# Nanobody interface with a Pseudomonas AAA family ATPase

The starting design is a 112-residue nanobody modelled against an AAA family ATPase from Pseudomonas.

Target: MHIGIFGLSGAGKTTATKWLACNNLNYVAISASQLIKEYGGVIEYEKLGKKCISSNQDALVMAYEKFKSTHPNTLIELHSIIESEHDVVDIDIRILRELDIDAAFFIAIEPHELGRRRRSDVTKKRKIVCDSELKALQLRAIDVCQAALGDKLRIVDSVFAAAEIEKFITSTSRP

Starting design: EVQLVESGGGLVQAGGSLRLSCVASGISSDLDSMAWYRQPPGNERDWVATIFGDGTVYADSVKGRFTVSRDNAKNTLYLQMNSLEPEDTATYYCWDMSSMIWGQGTLVTVSS

A model of the two together, with the target as the first chain:
Amino acid sequence: MHIGIFGLSGAGKTTATKWLACNNLNYVAISASQLIKEYGGVIEYEKLGKKCISSNQDALVMAYEKFKSTHPNTLIELHSIIESEHDVVDIDIRILRELDIDAAFFIAIEPHELGRRRRSDVTKKRKIVCDSELKALQLRAIDVCQAALGDKLRIVDSVFAAAEIEKFITSTSRP
Amino acid sequence: EVQLVESGGGLVQAGGSLRLSCVASGISSDLDSMAWYRQPPGNERDWVATIFGDGTVYADSVKGRFTVSRDNAKNTLYLQMNSLEPEDTATYYCWDMSSMIWGQGTLVTVSS
């Protein structure tokens, strides 16, 4: 079972995937950023151009196919949009389909909470945007996921995300 | 301000039907990014159904028995629940993904 975990940067994807992998030892957690970095891609937000994004996504597809070949159950952290210093770019829906994931969860987060988390994160330089812009950005990110994944996608509130995803994992692991 | 108010819950015998309503206020959209959830007594919230754009997706446990519809003129989302089972006993919530607002819930009790 290969599960995609989507959400805006700061939505809690890493916290959820770590918790899920710790509580479901047959699943291995990995991030798209780790796979891209290991295959020589560029992951710096302020340096991402359209050509770098395309190259990284080709590398991601190849790296994830290899990763899946040795790991029968995976939780992969993904983005459906890229926020760069110059623009917001939708991930090509063909790339999201080529990842060949079985189920996907989009972690939706209250925009004010997301803004608060982003402002307190000293490890990343991000453009500061208001709550209404974060709201619109999240809906845009969901739209890209819905277009690519259809009925494989479930949109979950960040407050309940880990529990809801675990319920899915345990229900699909039983005969 | 977005507010969601569920209604239509109650006591029903197994095999019966209920229609839940979620009346929305302060929403400027056509109720096109919403979901139904339920919380069984002593358990976590369960996803029931999602409407996003023109698409509707259902949990496997309710497919063929439950139907989501909307009336944009009344700002109301509906959940038609048929062939109810005791396992459907829960507090039912509507959720607006755009505002991230949850309703207060309406209790459905299905007697065996």

Residues are numbered sequentially along each chain, not by an antibody scheme. Nothing here is measured: all structures and outcomes are computed predictions.

In the nanobody's CDR3, Trp95 lies across target strand residues Ala108, Ile155, Val156 and Asp157, with binder Met97 and Met100 alongside. From CDR2, Phe52 reaches between the target's Ile155 and the helical face carrying Ile142 and Gln146. The framework also takes part: Tyr37 hydrogen-bonds to target Glu164 and the Ile155 backbone, Asp46 pairs with target Lys167, and Trp102 hydrogen-bonds to target Asp157.

## CDR2 and CDR3 against the helix and strands

Relative to the starting design, Phe52Asn + Met97Phe + Ser98Lys is predicted to strongly disfavor complex formation. The original residues meet a largely nonpolar patch that includes target Leu139, Ile142 and Ile155. The mutant cannot be placed with confidence, so its contacts are unknown. It removes one ring, adds another and introduces a charge, and any of these could be responsible.

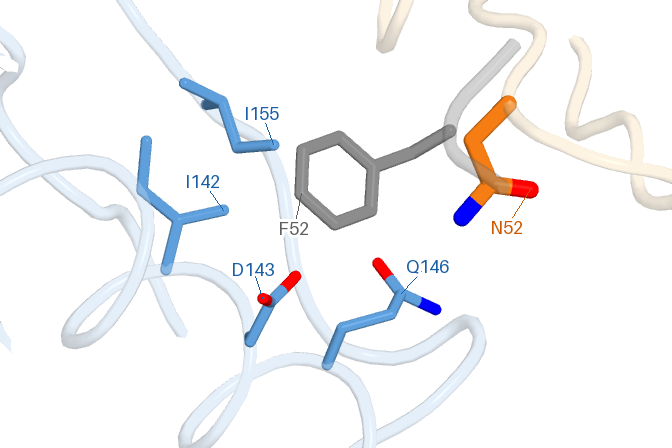
Phe52Asn, laid onto the earlier design's pose, with the old side chain in gray, the new one in orange, and target Ile142, Asp143, Gln146 and Ile155 in blue. Throughout, dashed lines are the polar contacts of just the one model drawn; the text follows the consensus of the predictions, so the two can differ.

Ser98Arg + Ser99Leu + Met100Ser counts as a loser for predicted binding. Arg98 gains a salt bridge to target Asp143, Leu99 leans on target Lys135, and Ser100 hydrogen-bonds to target Asp157 and the Ala108 backbone. However, the nanobody shifts, pulling its Trp47 off target Arg154 and its Phe52 off target Ile142. The new polar bonds apparently do not repay the lost packing.

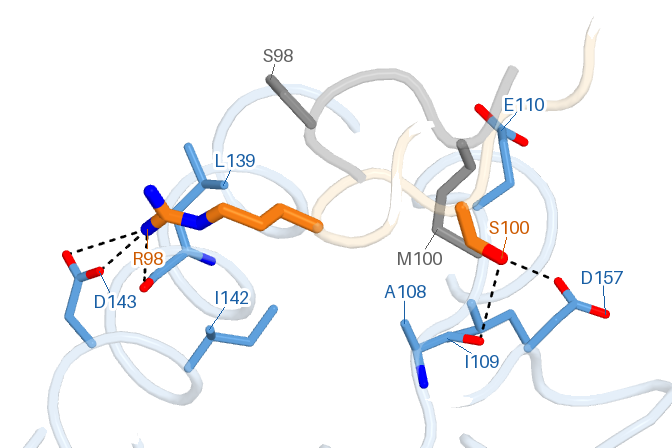
Met100Ser and Ser98Arg with target Ala108, Ile109, Glu110, Leu139, Ile142, Asp143 and Asp157.

The Phe52Met + Val57Ile + Ser98Leu mutant's modelled grip is far looser than that of the starting design. Beforehand, Phe52 and Ser98 rest on the target's helical face and Val57 on its Asp151; afterwards, no reliable pose emerges. All three new side chains are nonpolar, so hydrophobic character alone seems insufficient, though no single replacement can be blamed.

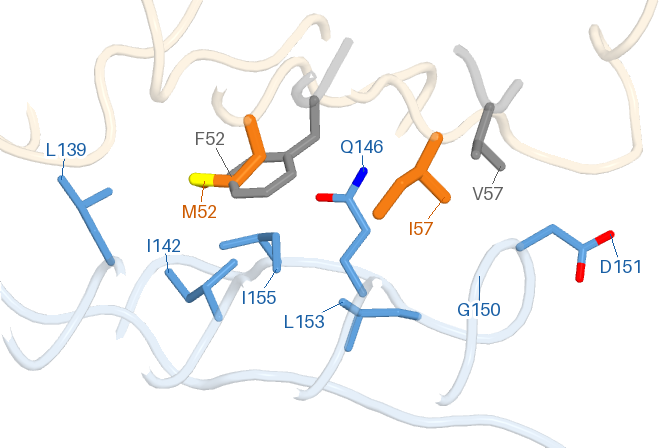
Phe52Met and Val57Ile with target residues including Ile142, Gln146, Asp151 and Ile155.

The Trp95Tyr mutant is expected to associate with the target much less readily. Tryptophan spans target Ala108 and the stretch from Ile155 to Asp157, whereas the tyrosine version has no well-defined placement. A smaller ring with a polar tip probably cannot cover this strand surface as the broad indole does.

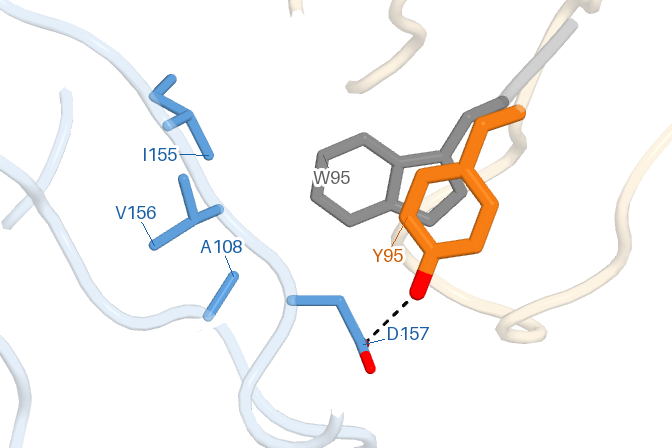
Trp95Tyr with target Ala108, Ile155, Val156 and Asp157.

## CDR3 and the edges of the site

With Val57Ala + Ser98Ile + Ser99Gly, predicted binding is essentially unaffected, and the starting design is retained. Ala57 lets go of target Asp151, Gly99 has no stable partner, and Ile98 reaches target Lys135 as well as Leu139. Either these contacts matter little or the gains and losses cancel.

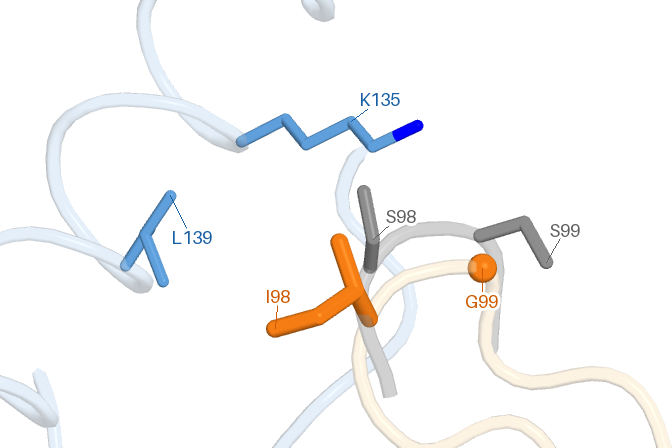
Ser98Ile and Ser99Gly with target Lys135 and Leu139.

Relative to the starting design, Ser99Asp is predicted to favor complex formation. Serine only grazes target Lys135, while aspartate forms a salt bridge with it. As this is the sole replacement, pairing a carboxylate with the lysine's positive charge is the likely cause. The mutant becomes the best design so far, and Asp99 is carried forward.

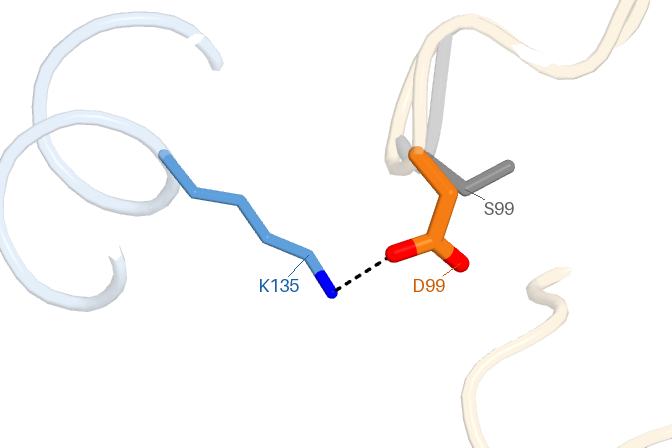
Ser99Asp with target Lys135.

Met100Val comes out a loser for computed binding. Valine touches the same target residues as methionine (Ala108, Ile109, Glu110 and Asp157), so the contacts do not explain the drop. A long, flexible side chain may follow this junction of strand and loop more closely than a short, branched one.

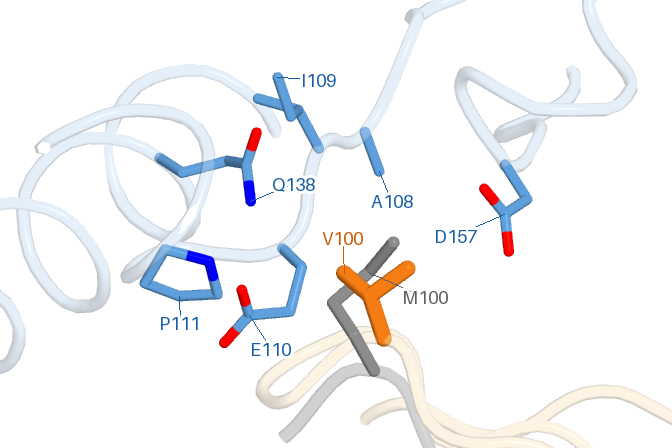
Met100Val with target Ala108, Ile109, Glu110, Pro111, Gln138 and Asp157.

The Ser28Arg + Val57Ala + Asp99Gly mutant has a looser predicted grip than the best design so far. Gly99 gives up the salt bridge to target Lys135, neither Arg28 nor Ala57 holds a lasting contact, and binder Met100 slips off target Asp157. Losing the charge pair plausibly contributes, but its share cannot be separated from the rest.

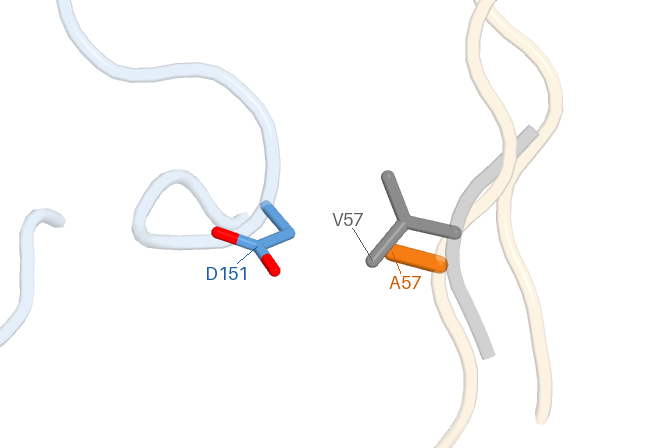
Val57Ala with target Asp151.

The Trp95Phe mutant is predicted to associate far less readily than the best design so far. As with tyrosine, a trustworthy pose is no longer found. Phenylalanine has no hydroxyl, so tyrosine's polar tip cannot be the common cause. The size and shape of the indole against the target strands offer a better explanation.

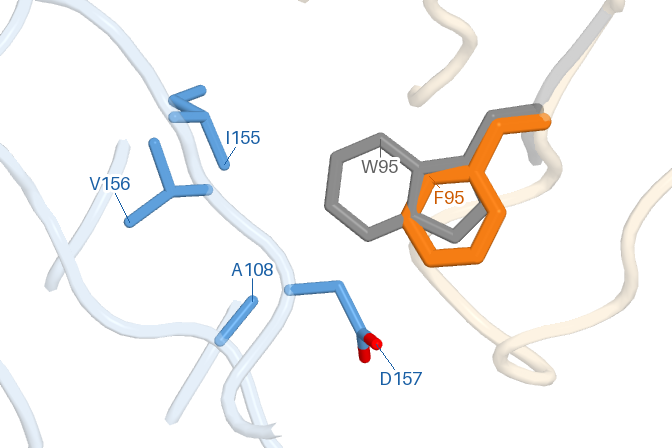
Trp95Phe with target Ala108, Ile155, Val156 and Asp157.

With Ser98Tyr, modelled binding suffers. The ring keeps serine's contact with target Leu139 and adds Lys135. Elsewhere, binder Tyr37 loses its hydrogen bond to the target's Ile155 backbone, and binder Phe52 parts from target Asp143. A bulky ring here may nudge the nanobody out of its seating, trading established contacts for a local one.

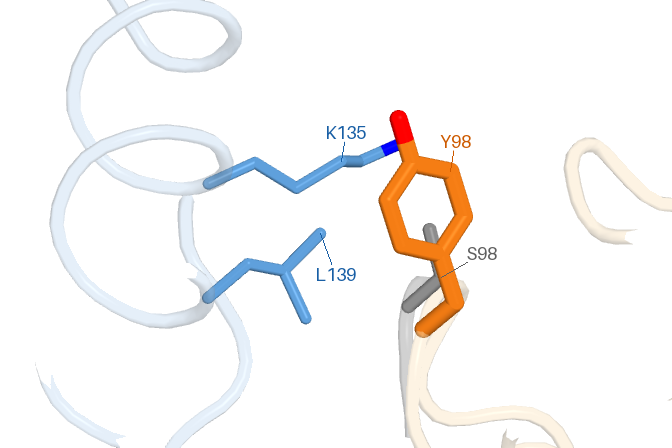
Ser98Tyr with target Lys135 and Leu139.

Against the best design so far, Ser28Gly is computed to disfavor complex formation. This CDR1 serine only brushes target Lys135, and glycine makes no persistent contact, so the interface offers little explanation. Glycine might make the loop more mobile, but that is conjecture.

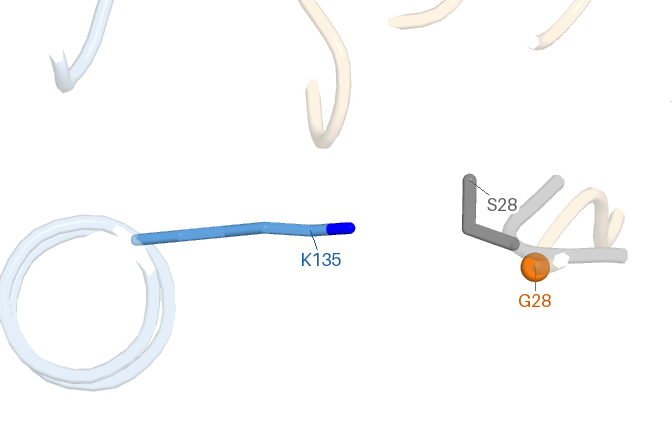
Ser28Gly with target Lys135.

## The nonpolar patch and its neighbors

Met97Ile counts as a winner for predicted binding. Both side chains sit against target Ile155, but in the mutant, binder Phe52 also reaches target Leu139. Isoleucine is shorter and less flexible than methionine, which may let the neighboring loops settle onto the nonpolar patch. Ile97 joins Asp99 in the best design so far.

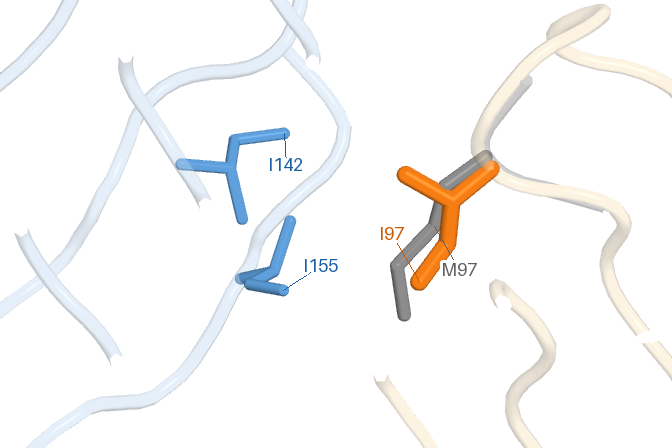
Met97Ile with target Ile142 and Ile155.

The Phe52Leu + Val57Thr + Ser98Gly mutant's modelled grip is tighter than before. Leu52 keeps target Ile142, Gln146 and Ile155 while releasing Leu139 and Asp143. Thr57 stays on target Asp151, and Gly98 only skims the surface. Leucine may fit the patch more neatly, and threonine may suit an acidic neighbor, but no replacement is tested alone. All three are carried forward, showing that a design can improve while shedding contacts.

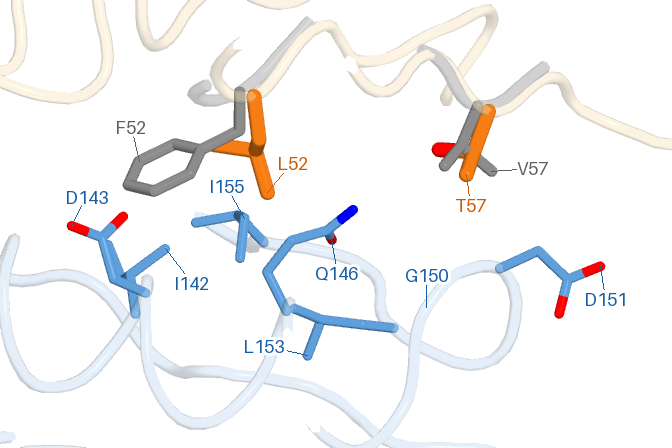
Phe52Leu and Val57Thr with target residues including Ile142, Asp143, Gln146, Asp151 and Ile155.

The Asp99Tyr mutant is expected to associate about as readily as the best design so far. The salt bridge to target Lys135 gives way to a ring lying against the same residue. Lysine has both a charged tip and a hydrocarbon stem, so packing may compensate for the lost charge pair. Asp99 stays.

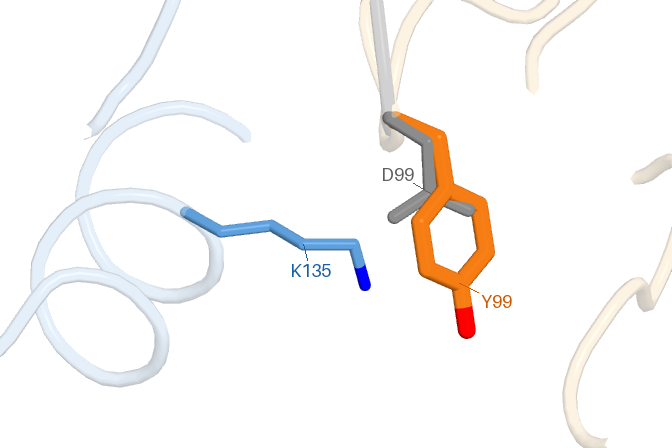
Asp99Tyr with target Lys135.

With Ser33Tyr + Leu52His + Trp95Val, predicted binding suffers. In CDR1, Tyr33 settles on target Leu139, which serine hardly reaches, and both Tyr33 and His52 hydrogen-bond to target Asp143. However, His52 drops leucine's contacts with target Ile142 and Ile155, and Val95 no longer engages the strands. The lost nonpolar packing probably outweighs the new bonds. The decline is smaller than for either lone Trp95 replacement, perhaps because of those bonds or the replacements adopted since.

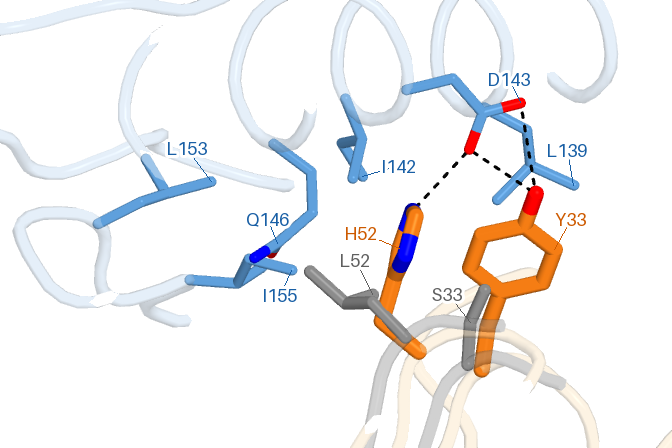
Leu52His and Ser33Tyr with target Leu139, Ile142, Asp143, Gln146, Leu153 and Ile155.

Relative to the best design so far, Met100Lys is predicted to strongly disfavor complex formation. Methionine touches target Glu110 and Asp157, so a positive charge might look attractive, yet the mutant has no dependable pose. Methionine also covers target Ala108 and Ile109, and partly burying a charge there may cost more than the nearby acids return.

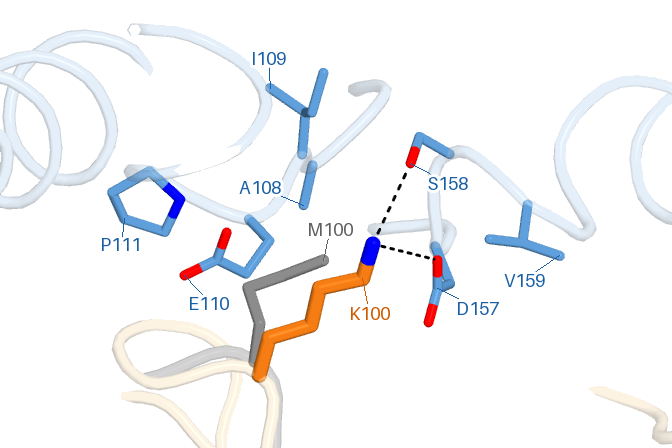
Met100Lys with target residues including Ala108, Ile109, Glu110 and Asp157.

Leu52Ala is a heavy loser for predicted binding. Leucine bridges target Ile142 and Gln146 on the helix and Ile155 on the strand, whereas alanine scarcely reaches Gln146. A methyl group probably leaves this space unfilled, so the position seems to need substantial nonpolar bulk.

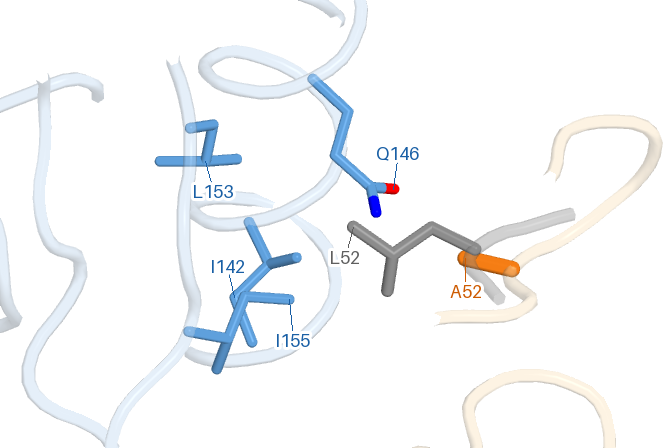
Leu52Ala with target Ile142, Gln146, Leu153 and Ile155.

## The interface as a whole

The best design overall carries Phe52Leu + Val57Thr + Met97Ile + Ser98Gly + Ser99Asp. Its predicted binding is far better than that of the starting design, and its interface is modelled with confidence.

Final design: EVQLVESGGGLVQAGGSLRLSCVASGISSDLDSMAWYRQPPGNERDWVATILGDGTTYADSVKGRFTVSRDNAKNTLYLQMNSLEPEDTATYYCWDIGDMIWGQGTLVTVSS

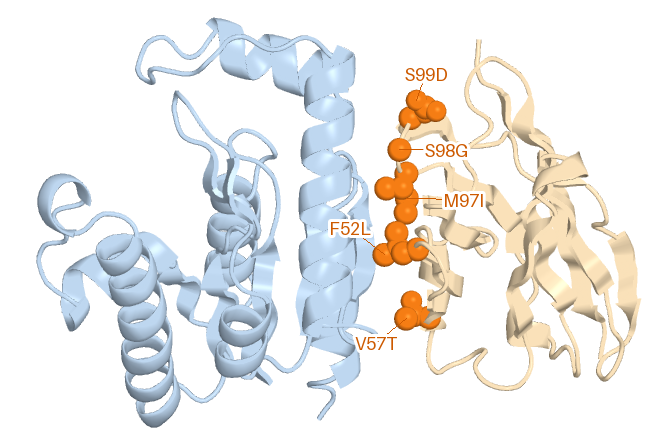
The final complex, with the target in pale blue, the binder in pale orange and the side chains that differ from the start as orange spheres.

The predictions favor a binder that covers the target's Ile155 and its surroundings with well-fitted nonpolar side chains. That means tryptophan at binder position 95 across the strands, isoleucine at 97, leucine at 52 between helix and strand, and methionine at 100 against target Ala108 and Ile109. Framework residues Tyr37, Arg45, Asp46, Trp47 and Trp102 complete the interface, although no mutant tests them.

At the edge, the predictions favor a side chain at binder position 99 that engages target Lys135, with aspartate and tyrosine doing about equally well. They also favor keeping binder Ser28. Thr57 and Gly98 are supported only in combination with Leu52.

The replacements to avoid in the binder are smaller rings at 95, alanine at 52, valine or lysine at 100, tyrosine at 98 and glycine at 28. In these models, extra hydrogen bonds and salt bridges do not pay off when they come with a loss of existing packing.